Biochemist: The target is a CheW-like domain-containing protein from Chloroflexota, and the binder is an antibody Fv.

Target: MMSIMMKMKSEQLAILTVRVGEQLWGFLIEDVVEVAAMVALSSPPGKPPHLLGFANRHGDVMPVLDLRVMLGLGASTVDINTLFVVVRWQGKLTGLVVDDVLQVDYFPSDALSETRNAGQYIRGIIRYNEHLIQVLAVEPLVYEV

Starting design: VH: QVQLVQSGAEVKKPGSSVKVSCKASGGSISRLAISWVRQAPGQGLEWMGWILLVEDKINYAQKFQGRVIITADESSNTAYMELNSLKSEDTAVYYCAKLPPGVVGRNLKLYADAFEIWGQGTMVTVSS VL: DIVLTQTPLSLPVSLGDQASISCRSSQSLLTSNGITFLHWYLQKPGQSPKLLIYKVSNRASGVPDRFSGSGSGTDFTLKISRVEAEDLGVYFCSQSTESNIITFGAGTKLELK

Predicted structure:
């Protein structure tokens, strides 16, 4: 029973699907801490274009990055309705602004085709039924501060 | 494209039970959050509960707790809603609907978004 | 439970009119993360409900831009800039602020004068 239940759980991927530009992107749900609407940011002078500023979320200070800029797209238009995804890597928190947060989608674990260094931030691609989702690797995103 | 097709209309006596089926196509029932919503004649919509097999999660509306049983069977790709101890007030159209799992707050609550895809509805009439 | 009160319950219109439907919540729908899970559905006669607007102001796929949603906290509005015959039916607001508690407004019937 325990072995079968662990096998069934490990055979599923839960992906937070987001839109950045005209493309669908995904985060492994295990990398996601929360989704939030924009808050006031502290912006140091001279910051790089992809750094929007710093937020205090429940006592945790974290950088908030513009994922459009990091993916080579034009800068986000940021307002009170802008959403960001908080990710974690080895205890470090980072907020990532996206164009829209869609939903959590579930896939068989073998639906993810991992790519070897295909892109700086890409872990792999899911092609499953009508879904085409580029899955982000959070480690390189977290270290872009 | 996901589609949801429900079982046919039923006439029941008070005190009995009804079990409505909702067959999915275009996706595996185990990976869909399936919700049940009813509508009494000439009245509004009333949420009953949802199931998501892949997360082993079921939630019931407080009003129906203890009377409703929501299940799903992966082999038949079908979700079920069973309502027990029927009363005349339970006369309604019963819908299944796909609830896209959403993300809410720090704790990543999975079911907080809108009903995107609906079944055609099943009329259940409770009369003596 | 969070109660949603819609006004008006019946809204007679002529084709081409602007229509406005209010949904008021018994308590704030603003989550601690600043997201508001307030949605709108249209149910045409003899049909299942269909999603129009999600999270206050986002149009669902295939919904014309004559539909818009706005509001915050406890007060929300659905507007139709120019009513067409296909828009007639019953409009419901819904909230899903707590994932295990989903409620609907009583509905607003949009009908011809």
């Amino acid at each position: 029973m325990m072995s079968i239940m662990m096998k069934m759980k490990s055979e599923q991927l839960a992906i937070l699907t987001v839109r950045v530009g005209e493309q669908l992107w995904g985060f492994l749900i295990e990398d996601v801490v929360e989704v939030a609407a924009m808050v006031a940011l502290s912006s140091p002078p001279g910051k790089p274009p992809h750094l929007l500023g710093f937020a205090n979320r429940h006592g945790d200070v974290m950088p908030v990055l513009d994922l459009r800029v990091m993916l080579g797209l034009g800068a986000s238009t940021v307002d009170i309705n802008t959403l960001f995804v908080v990710v974690r890597w080895q205890g470090k928190l980072t907020g990532l602004v996206v164009d829209d947060v869609l939903q959590v989608d579930y896939f068989p674990s073998d639906a993810l085709s991992e790519t070897r260094n295909a892109g700086q931030y890409i872990r792999g691609i899911i092609r499953y039924n009508e879904h085409l989702i580029q899955v982000l690797a959070v480690e390189p995103l977290v270290y872009e501060v | 494209q996901v589609q949801l097709v429900q079982s046919g209309a039923e006439v029941k006596k008070p005190g009995s039970s009804v079990k409505v089926s909702c067959k999915a196509s275009g996706g595996s029932i185990s990976r869909l959050a399936i919700s049940w919503v009813r509508q009494a004649p000439g009245q509004g919509l009333e949420w009953m509960g949802w199931i998501l097999l892949v997360e082993d999660k079921i939630n019931y509306a407080q009003k129906f707790q203890g009377r409703v049983i929501i299940t799903a069977d992966e082999s038949s790709n079908t979700a079920y809603m069973e309502l027990n101890s029927l009363k005349s007030e339970d006369t309604a159209v019963y819908y299944c609907a796909k609830l896209p799992p959403g993300v809410v707050g720090r704790n990543l609550k999975l079911y907080a978004d809108a009903f995107e895809i609906w079944g055609q509805g099943t009329m259940v009439t409770v009369s003596s | 439970d969070i109660v949603l009160t819609q006004t008006p319950l019946s809204l007679p219109v002529s084709l081409g009119d602007q229509a406005s439907i209010s949904c008021r919540s018994s308590q704030s729908l603003l989550t601690s993360n600043g997201i508001t899970f307030l949605h709108w559905y249209l149910q045409k006669p003899g049909q299942s409900p269909k999603l129009l607007i999600y999270k206050v102001s986002n149009r669902a796929s295939g919904v014309p831009d004559r539909f818009s949603g706005s509001g915050s906290g406890t007060d929300f509005t659905l507007k139709i800039s120019r009513v067409e015959a296909e828009d007639l039916g019953v409009y419901f607001c819904s909230q899903s602020t707590e994932s295990n508690i989903i409620t609907f407004g009583a509905g607003t019937k949009l009908e011809l004068k």

How does it sit?

Structural biologist: I number each chain sequentially, and residues not called heavy or light are the target's. Heavy Arg31, Leu52, Val54 and Glu55 gather around Tyr106, while heavy Pro101 pairs backbones with Val104. Light CDR-L1 lies along Glu34 to Ala37, and light Tyr54 and Lys55 hydrogen-bond to Asp100 and Val101, respectively. These structures and the binding effects, however plausible, are computed rather than measured.

Biochemist: What happens to binding with heavy Arg31 to Asn and heavy Leu52 to Tyr?

Structural biologist: Predicted binding deteriorates sharply. Heavy Arg31 hydrogen-bonds to Gln12 and lies against Tyr106 through Pro108, and heavy Leu52 also touches Tyr106. Asparagine may lack the reach, or tyrosine may crowd the patch, but the variant has no reliable placement to inspect.

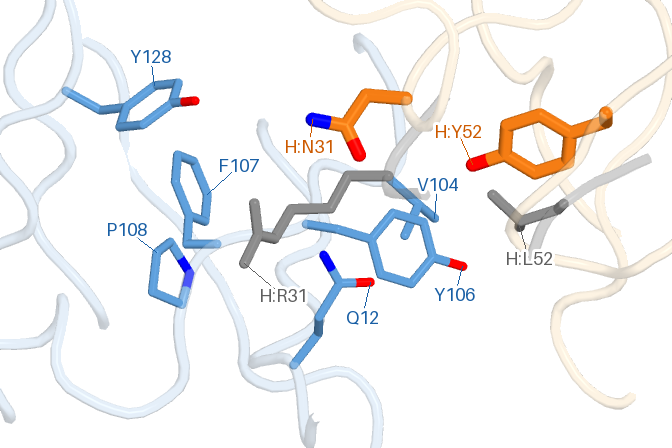
Heavy Arg31 to Asn and Leu52 to Tyr near Gln12 and Tyr106, with old side chains gray, new ones orange and target residues blue. Dashes in these pictures mark polar contacts in a single prediction; some don't hold up in repeat predictions, and the text doesn't count them.

Biochemist: With heavy Leu108 to Phe and light Gly34 to Asn, is the binder less sticky?

Structural biologist: Yes, far less, by prediction. The leucine rests on Ile29 and the glycine grazes Ala37. Both replacements add bulk, which might not fit, though the resulting pose is too uncertain to say.

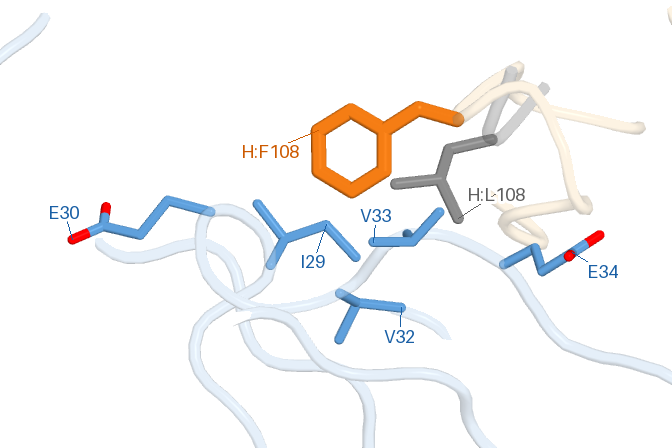
Heavy Leu108 to Phe near Ile29 and Val32, with the variant laid onto the earlier pose.

Biochemist: How do heavy Leu108 to Ile and light Asn33 to Tyr affect recognition?

Structural biologist: Modelled recognition suffers. The isoleucine keeps Ile29 and adds Val32 and Glu34. The tyrosine retains the backbone pairing with Ala37 but loses the asparagine's hydrogen bonds to Glu34 and the Val35 backbone. Extra packing may not repay that loss, though neither replacement is isolated.

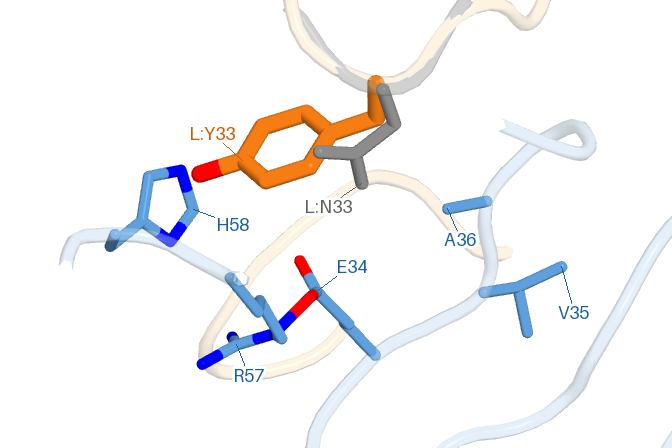
Light Asn33 to Tyr beside Glu34, Val35 and Ala36.

Biochemist: What about heavy Leu108 to Met with light Asn33 to Ile?

Structural biologist: Binding probably deteriorates a great deal. Methionine could in principle still cover Ile29, whereas isoleucine cannot make the asparagine's side-chain hydrogen bonds. No dependable pose emerges, so that is only chemical reasoning.

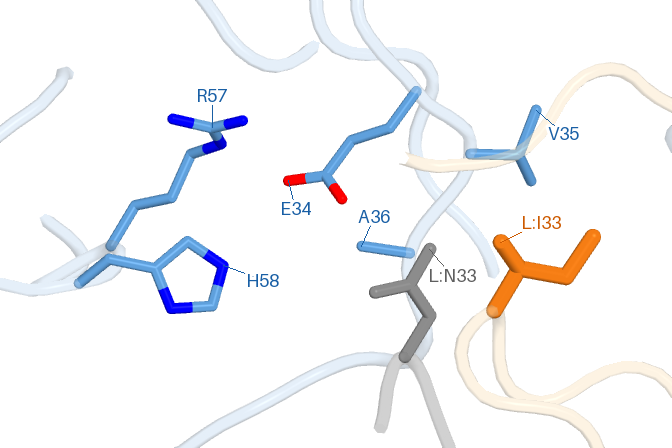
Light Asn33 to Ile near Glu34, Val35 and Ala36.

Biochemist: Do light Ser32 to Ala and light Gly34 to Asp make it less sticky?

Structural biologist: Yes, it is expected to be much less sticky. The original residues only brush Arg57 and Ala37, respectively, and the variant cannot be placed with confidence. Contacts explain little here; perhaps the loop needs glycine's flexibility.

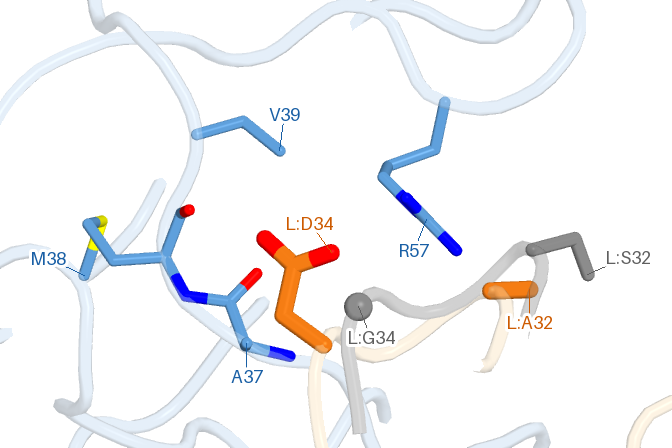
Light Ser32 to Ala and Gly34 to Asp near Ala37 and Arg57, with the variant laid onto the earlier pose.

Biochemist: What does heavy Pro101 to Phe do for recognition?

Structural biologist: Predicted recognition improves, making this the incumbent. The backbone pairing with Val104 survives, and the ring reaches Met2. Nearby, heavy Gly105 pairs with the Val35 backbone, heavy Val103 meets Leu16 and heavy Arg106 meets Glu34, while light Asn33 loses its bond to Val35. Removing proline's constraint may let CDR-H3 settle along the target's strands.

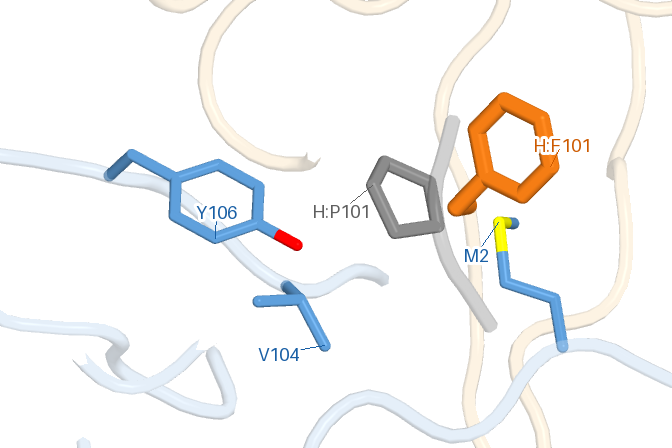
Heavy Pro101 to Phe with Met2, Val104 and Tyr106.

Biochemist: What happens when that design carries heavy Gly102 to Leu and heavy Asp113 to Ser?

Structural biologist: Binding probably improves, and both carry forward. The glycine hardly engages the target, whereas leucine packs against Val101. The aspartate skims the target's Leu102, and serine has no lasting contact. Heavy Leu108 also leaves Ile29. New hydrophobic packing is a plausible cause, but removing the charge could matter too.

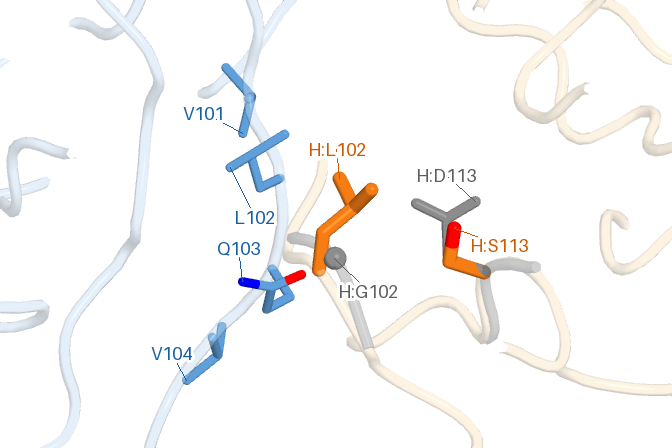
Heavy Gly102 to Leu and Asp113 to Ser by the target's Val101 through Val104.

Biochemist: Is the binder less sticky with heavy Arg31 to Glu?

Structural biologist: Yes, the prediction is weaker binding. In the incumbent, the arginine hydrogen-bonds to Gln12 and Tyr128. Glutamate keeps Tyr128 and Tyr106 but gives up Gln12, Phe107 and Pro108, and heavy Leu52 comes off Tyr106. The patch appears to prefer a long hydrogen-bond donor to a shorter acid.

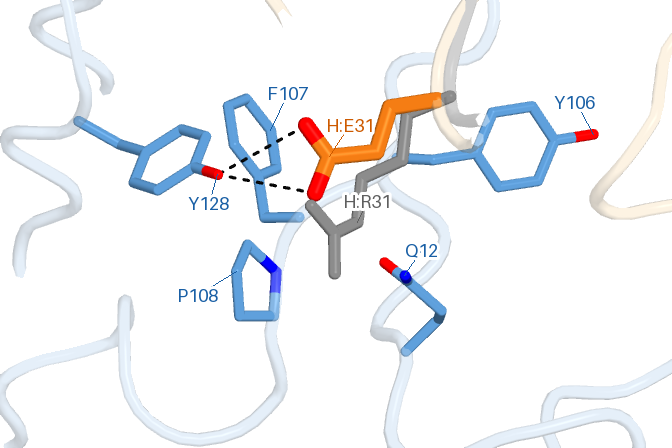
Heavy Arg31 to Glu among Gln12, Tyr106, Phe107, Pro108 and Tyr128.

Biochemist: How is recognition with heavy Gly105 to Met and light Asn33 to Val?

Structural biologist: It suffers badly in the prediction, and the pose shifts. Methionine touches Ile29, but the glycine's backbone pairing with Val35 disappears. The valine loses the asparagine's pairing with Ala37, and heavy-chain contacts with Met2, Ile4 and Met5 also go. Either replacement might disturb the close approach that backbone pairing requires.

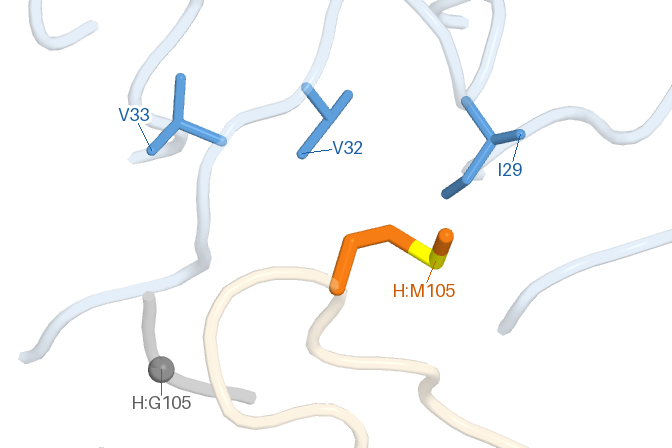
Heavy Gly105 to Met near Ile29, Val32 and Val33, with the old binder laid onto the new pose.

Biochemist: What becomes of binding with heavy Val54 to Asp and light Asn100 to Leu?

Structural biologist: It probably falls steeply, and no trustworthy pose remains. The valine sits against Met6, Gln12 and Tyr106, and the asparagine against Met2. Burying a charge in the valine's place could be costly, but I cannot separate that from the leucine's effect.

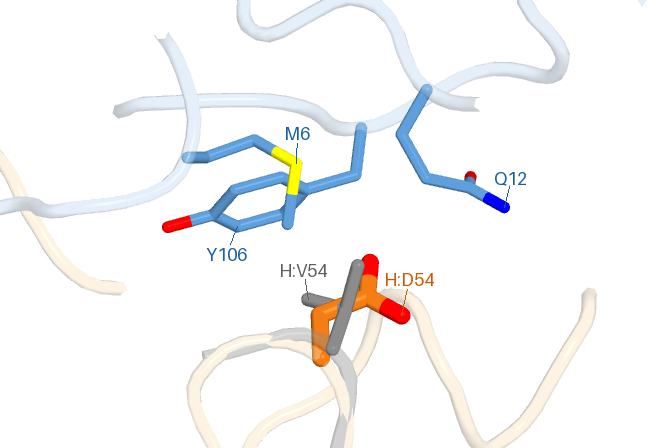
Heavy Val54 to Asp near Met6, Gln12 and Tyr106, with the variant laid onto the earlier pose.

Biochemist: Do heavy Pro100 to Gln and heavy Lys109 to Thr cost any stickiness?

Structural biologist: No, this variant is predicted to be stickier and becomes the incumbent. Glutamine lies against Gln103, as proline does. Threonine packs on Met1, where lysine only glances off Met2 and Ser3. Heavy Lys98 gains a hydrogen bond to Gln103, and light Tyr54 reaches the target's Leu102. The loop may be seating better, with either replacement responsible.

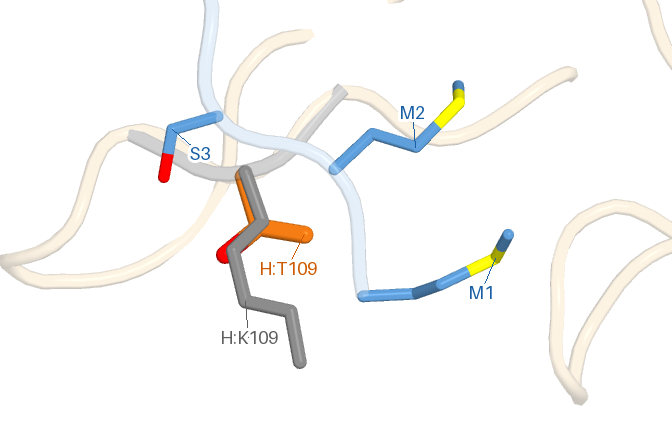
Heavy Lys109 to Thr beside Met1, Met2 and Ser3.

Biochemist: How does it recognise the target with heavy Leu102 to Phe and light Asn33 to Ala?

Structural biologist: Less well, according to the prediction. Phenylalanine keeps Val101 and exchanges Gln103 for Val35 and the target's Leu102. Alanine preserves the asparagine's contacts with Ala36 and Ala37. The contacts offer no clear reason for the decline.

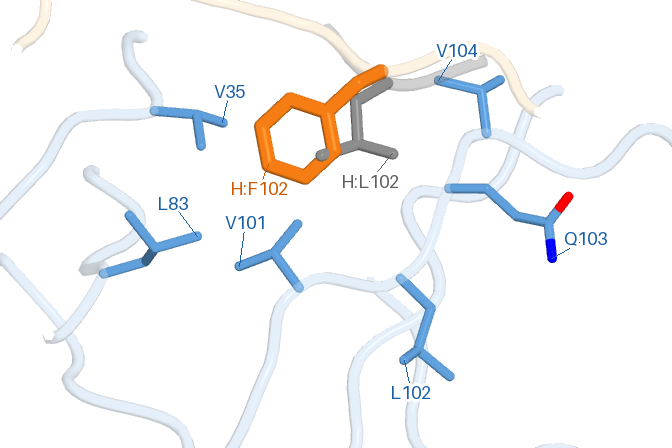
Heavy Leu102 to Phe near the target's Val35, Val101, Leu102 and Gln103.

Biochemist: What happens with heavy Val103 to Ala and light Asn58 to Tyr?

Structural biologist: Binding probably stays level, so the incumbent stands. Alanine gives up the valine's packing on Ile4 and Val104 for faint contacts, while tyrosine leans on Asp100, which asparagine scarcely reaches. Heavy Asp56 also gains a salt bridge with Lys9. These changes could cancel, or each could matter little.

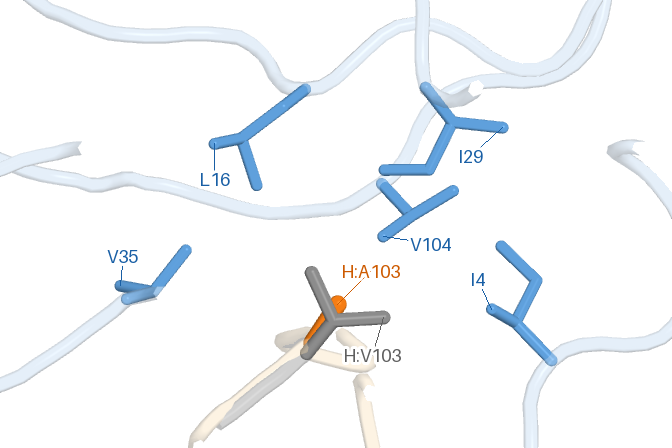
Heavy Val103 to Ala among Ile4, Leu16, Ile29, Val35 and Val104.

Biochemist: Is it less sticky with heavy Thr109 to Ser?

Structural biologist: No, about equally sticky as modelled, and the threonine stays. Both residues touch Met1, so threonine's extra methyl group seems dispensable.

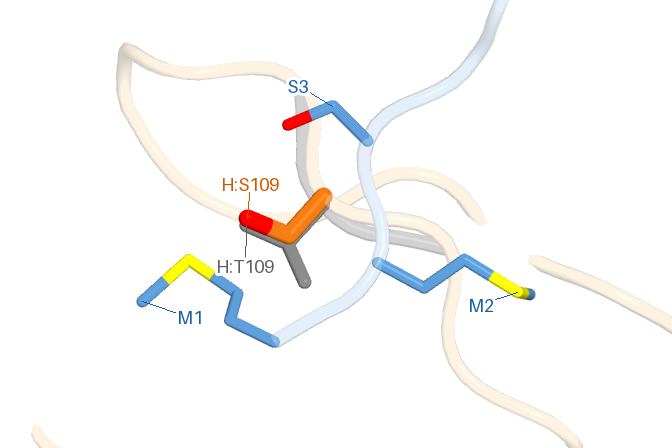
Heavy Thr109 to Ser next to Met1, Met2 and Ser3.

Biochemist: What is the effect on recognition of heavy Lys57 to Arg and heavy Asn107 to Arg?

Structural biologist: Predicted recognition looks essentially the same, and neither is kept. Heavy Arg57 lies on Met2 just as the lysine does. Heavy Arg107 turns a marginal contact with Ser3 into a hydrogen bond, but through its own backbone, so the new side chain may offer little.

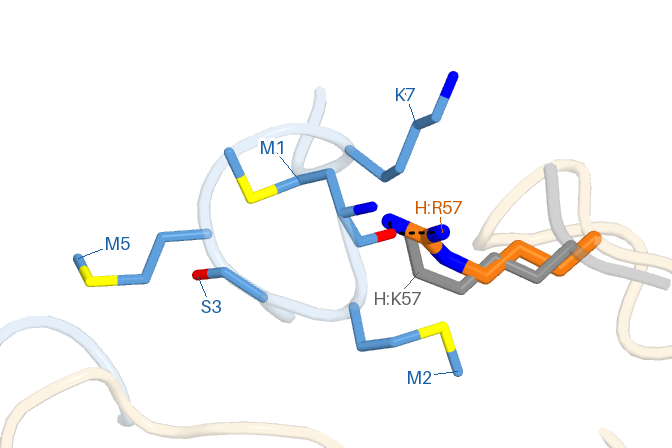
Heavy Lys57 to Arg near Met2 and neighbouring target residues.

Biochemist: How does binding fare with heavy Gly26 to Asn and heavy Trp50 to Val?

Structural biologist: It probably deteriorates. Like the glycine, asparagine stays at the fringe near Asn129. Valine still meets Met2, now joined by heavy Trp47, but heavy Lys57 loses Met2, and heavy Glu55 and Val103 lose Ile4. Despite new hydrogen bonds to Lys7 and Lys9, the smaller side chain may support the target's N-terminus less well; the asparagine could also contribute.

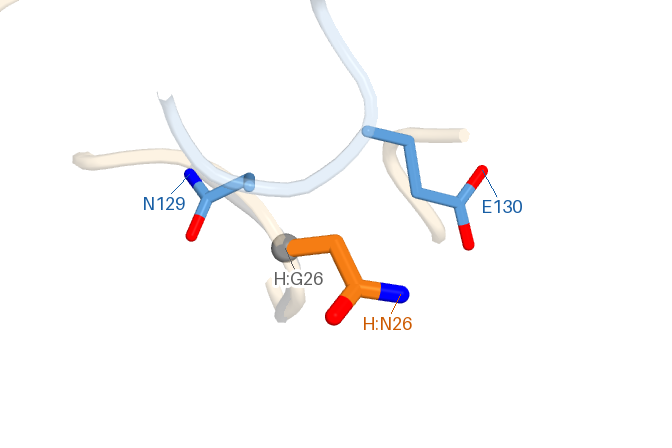
Heavy Gly26 to Asn near Asn129 and Glu130.

Biochemist: Does light Asn58 to Tyr alone reduce stickiness?

Structural biologist: No, predicted stickiness is about unchanged, and the asparagine stays. The ring again rests on Asp100, and heavy Glu55 picks up Met6, without evident benefit. That suggests the tyrosine is not masking a large penalty from heavy Val103 to Ala in the paired variant.

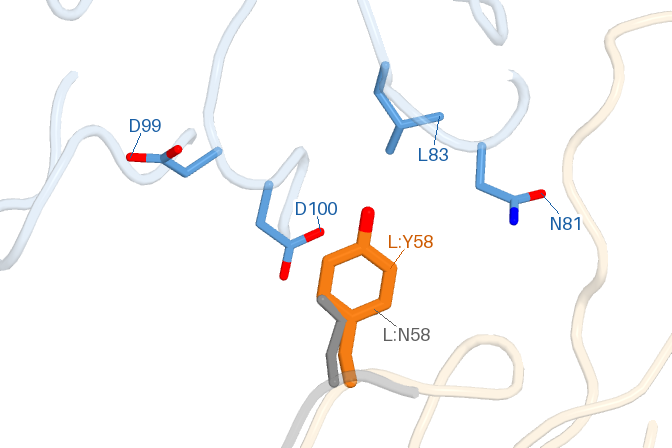
Light Asn58 to Tyr near Leu83, Asp99 and Asp100.

Biochemist: Which design comes out best overall?

Structural biologist: The one with heavy Pro100 to Gln, Pro101 to Phe, Gly102 to Leu, Lys109 to Thr and Asp113 to Ser, all in CDR-H3. It is predicted to bind far better than the starting design, with a confidently modelled interface.

Final design: VH: QVQLVQSGAEVKKPGSSVKVSCKASGGSISRLAISWVRQAPGQGLEWMGWILLVEDKINYAQKFQGRVIITADESSNTAYMELNSLKSEDTAVYYCAKLQFLVVGRNLTLYASAFEIWGQGTMVTVSS VL: DIVLTQTPLSLPVSLGDQASISCRSSQSLLTSNGITFLHWYLQKPGQSPKLLIYKVSNRASGVPDRFSGSGSGTDFTLKISRVEAEDLGVYFCSQSTESNIITFGAGTKLELK

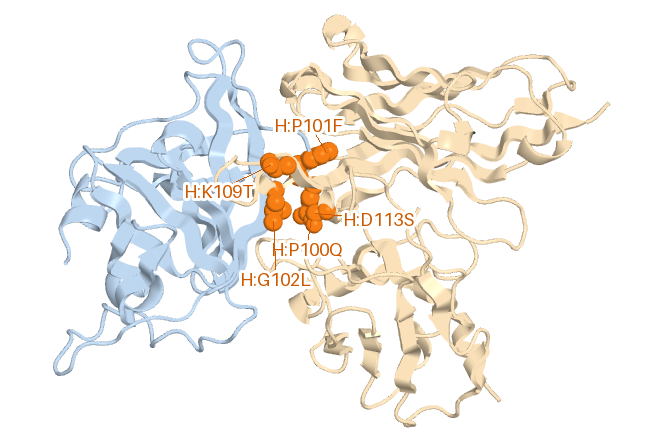
The final complex, with the target pale blue, the binder pale orange and side chains that differ from the start as orange spheres.

Biochemist: What does this target want from a binder?

Structural biologist: The predictions favor backbone pairing supported by hydrophobic packing. Heavy Phe101 and Gly105 pair with Val104 and Val35, heavy Leu108 and Leu110 with Ile4 and Met2, and light Asn33 with Ala37. Phenylalanine beats proline at heavy 101, the only gain traced to a single replacement. The best design also has leucine at heavy 102 against Val101, tryptophan at heavy 50 against Met2, and a small polar residue at heavy 109, where serine serves about equally.

Around Gln12, Tyr106 and Tyr128, they favor the long donor heavy Arg31, with nonpolar heavy Leu52 and Val54 on Tyr106. Polar partners complete the site: heavy Lys98 for Gln103, and light Tyr54 and Lys55 for Asp100.

They argue against glutamate at heavy 31, and show no gain from a ring at light 58. More tentatively, since these replacements come only in pairs, they favor keeping light Asn33 and Gly34, and avoiding bulk at heavy 105, an acid at heavy 54 or a small residue at heavy 50.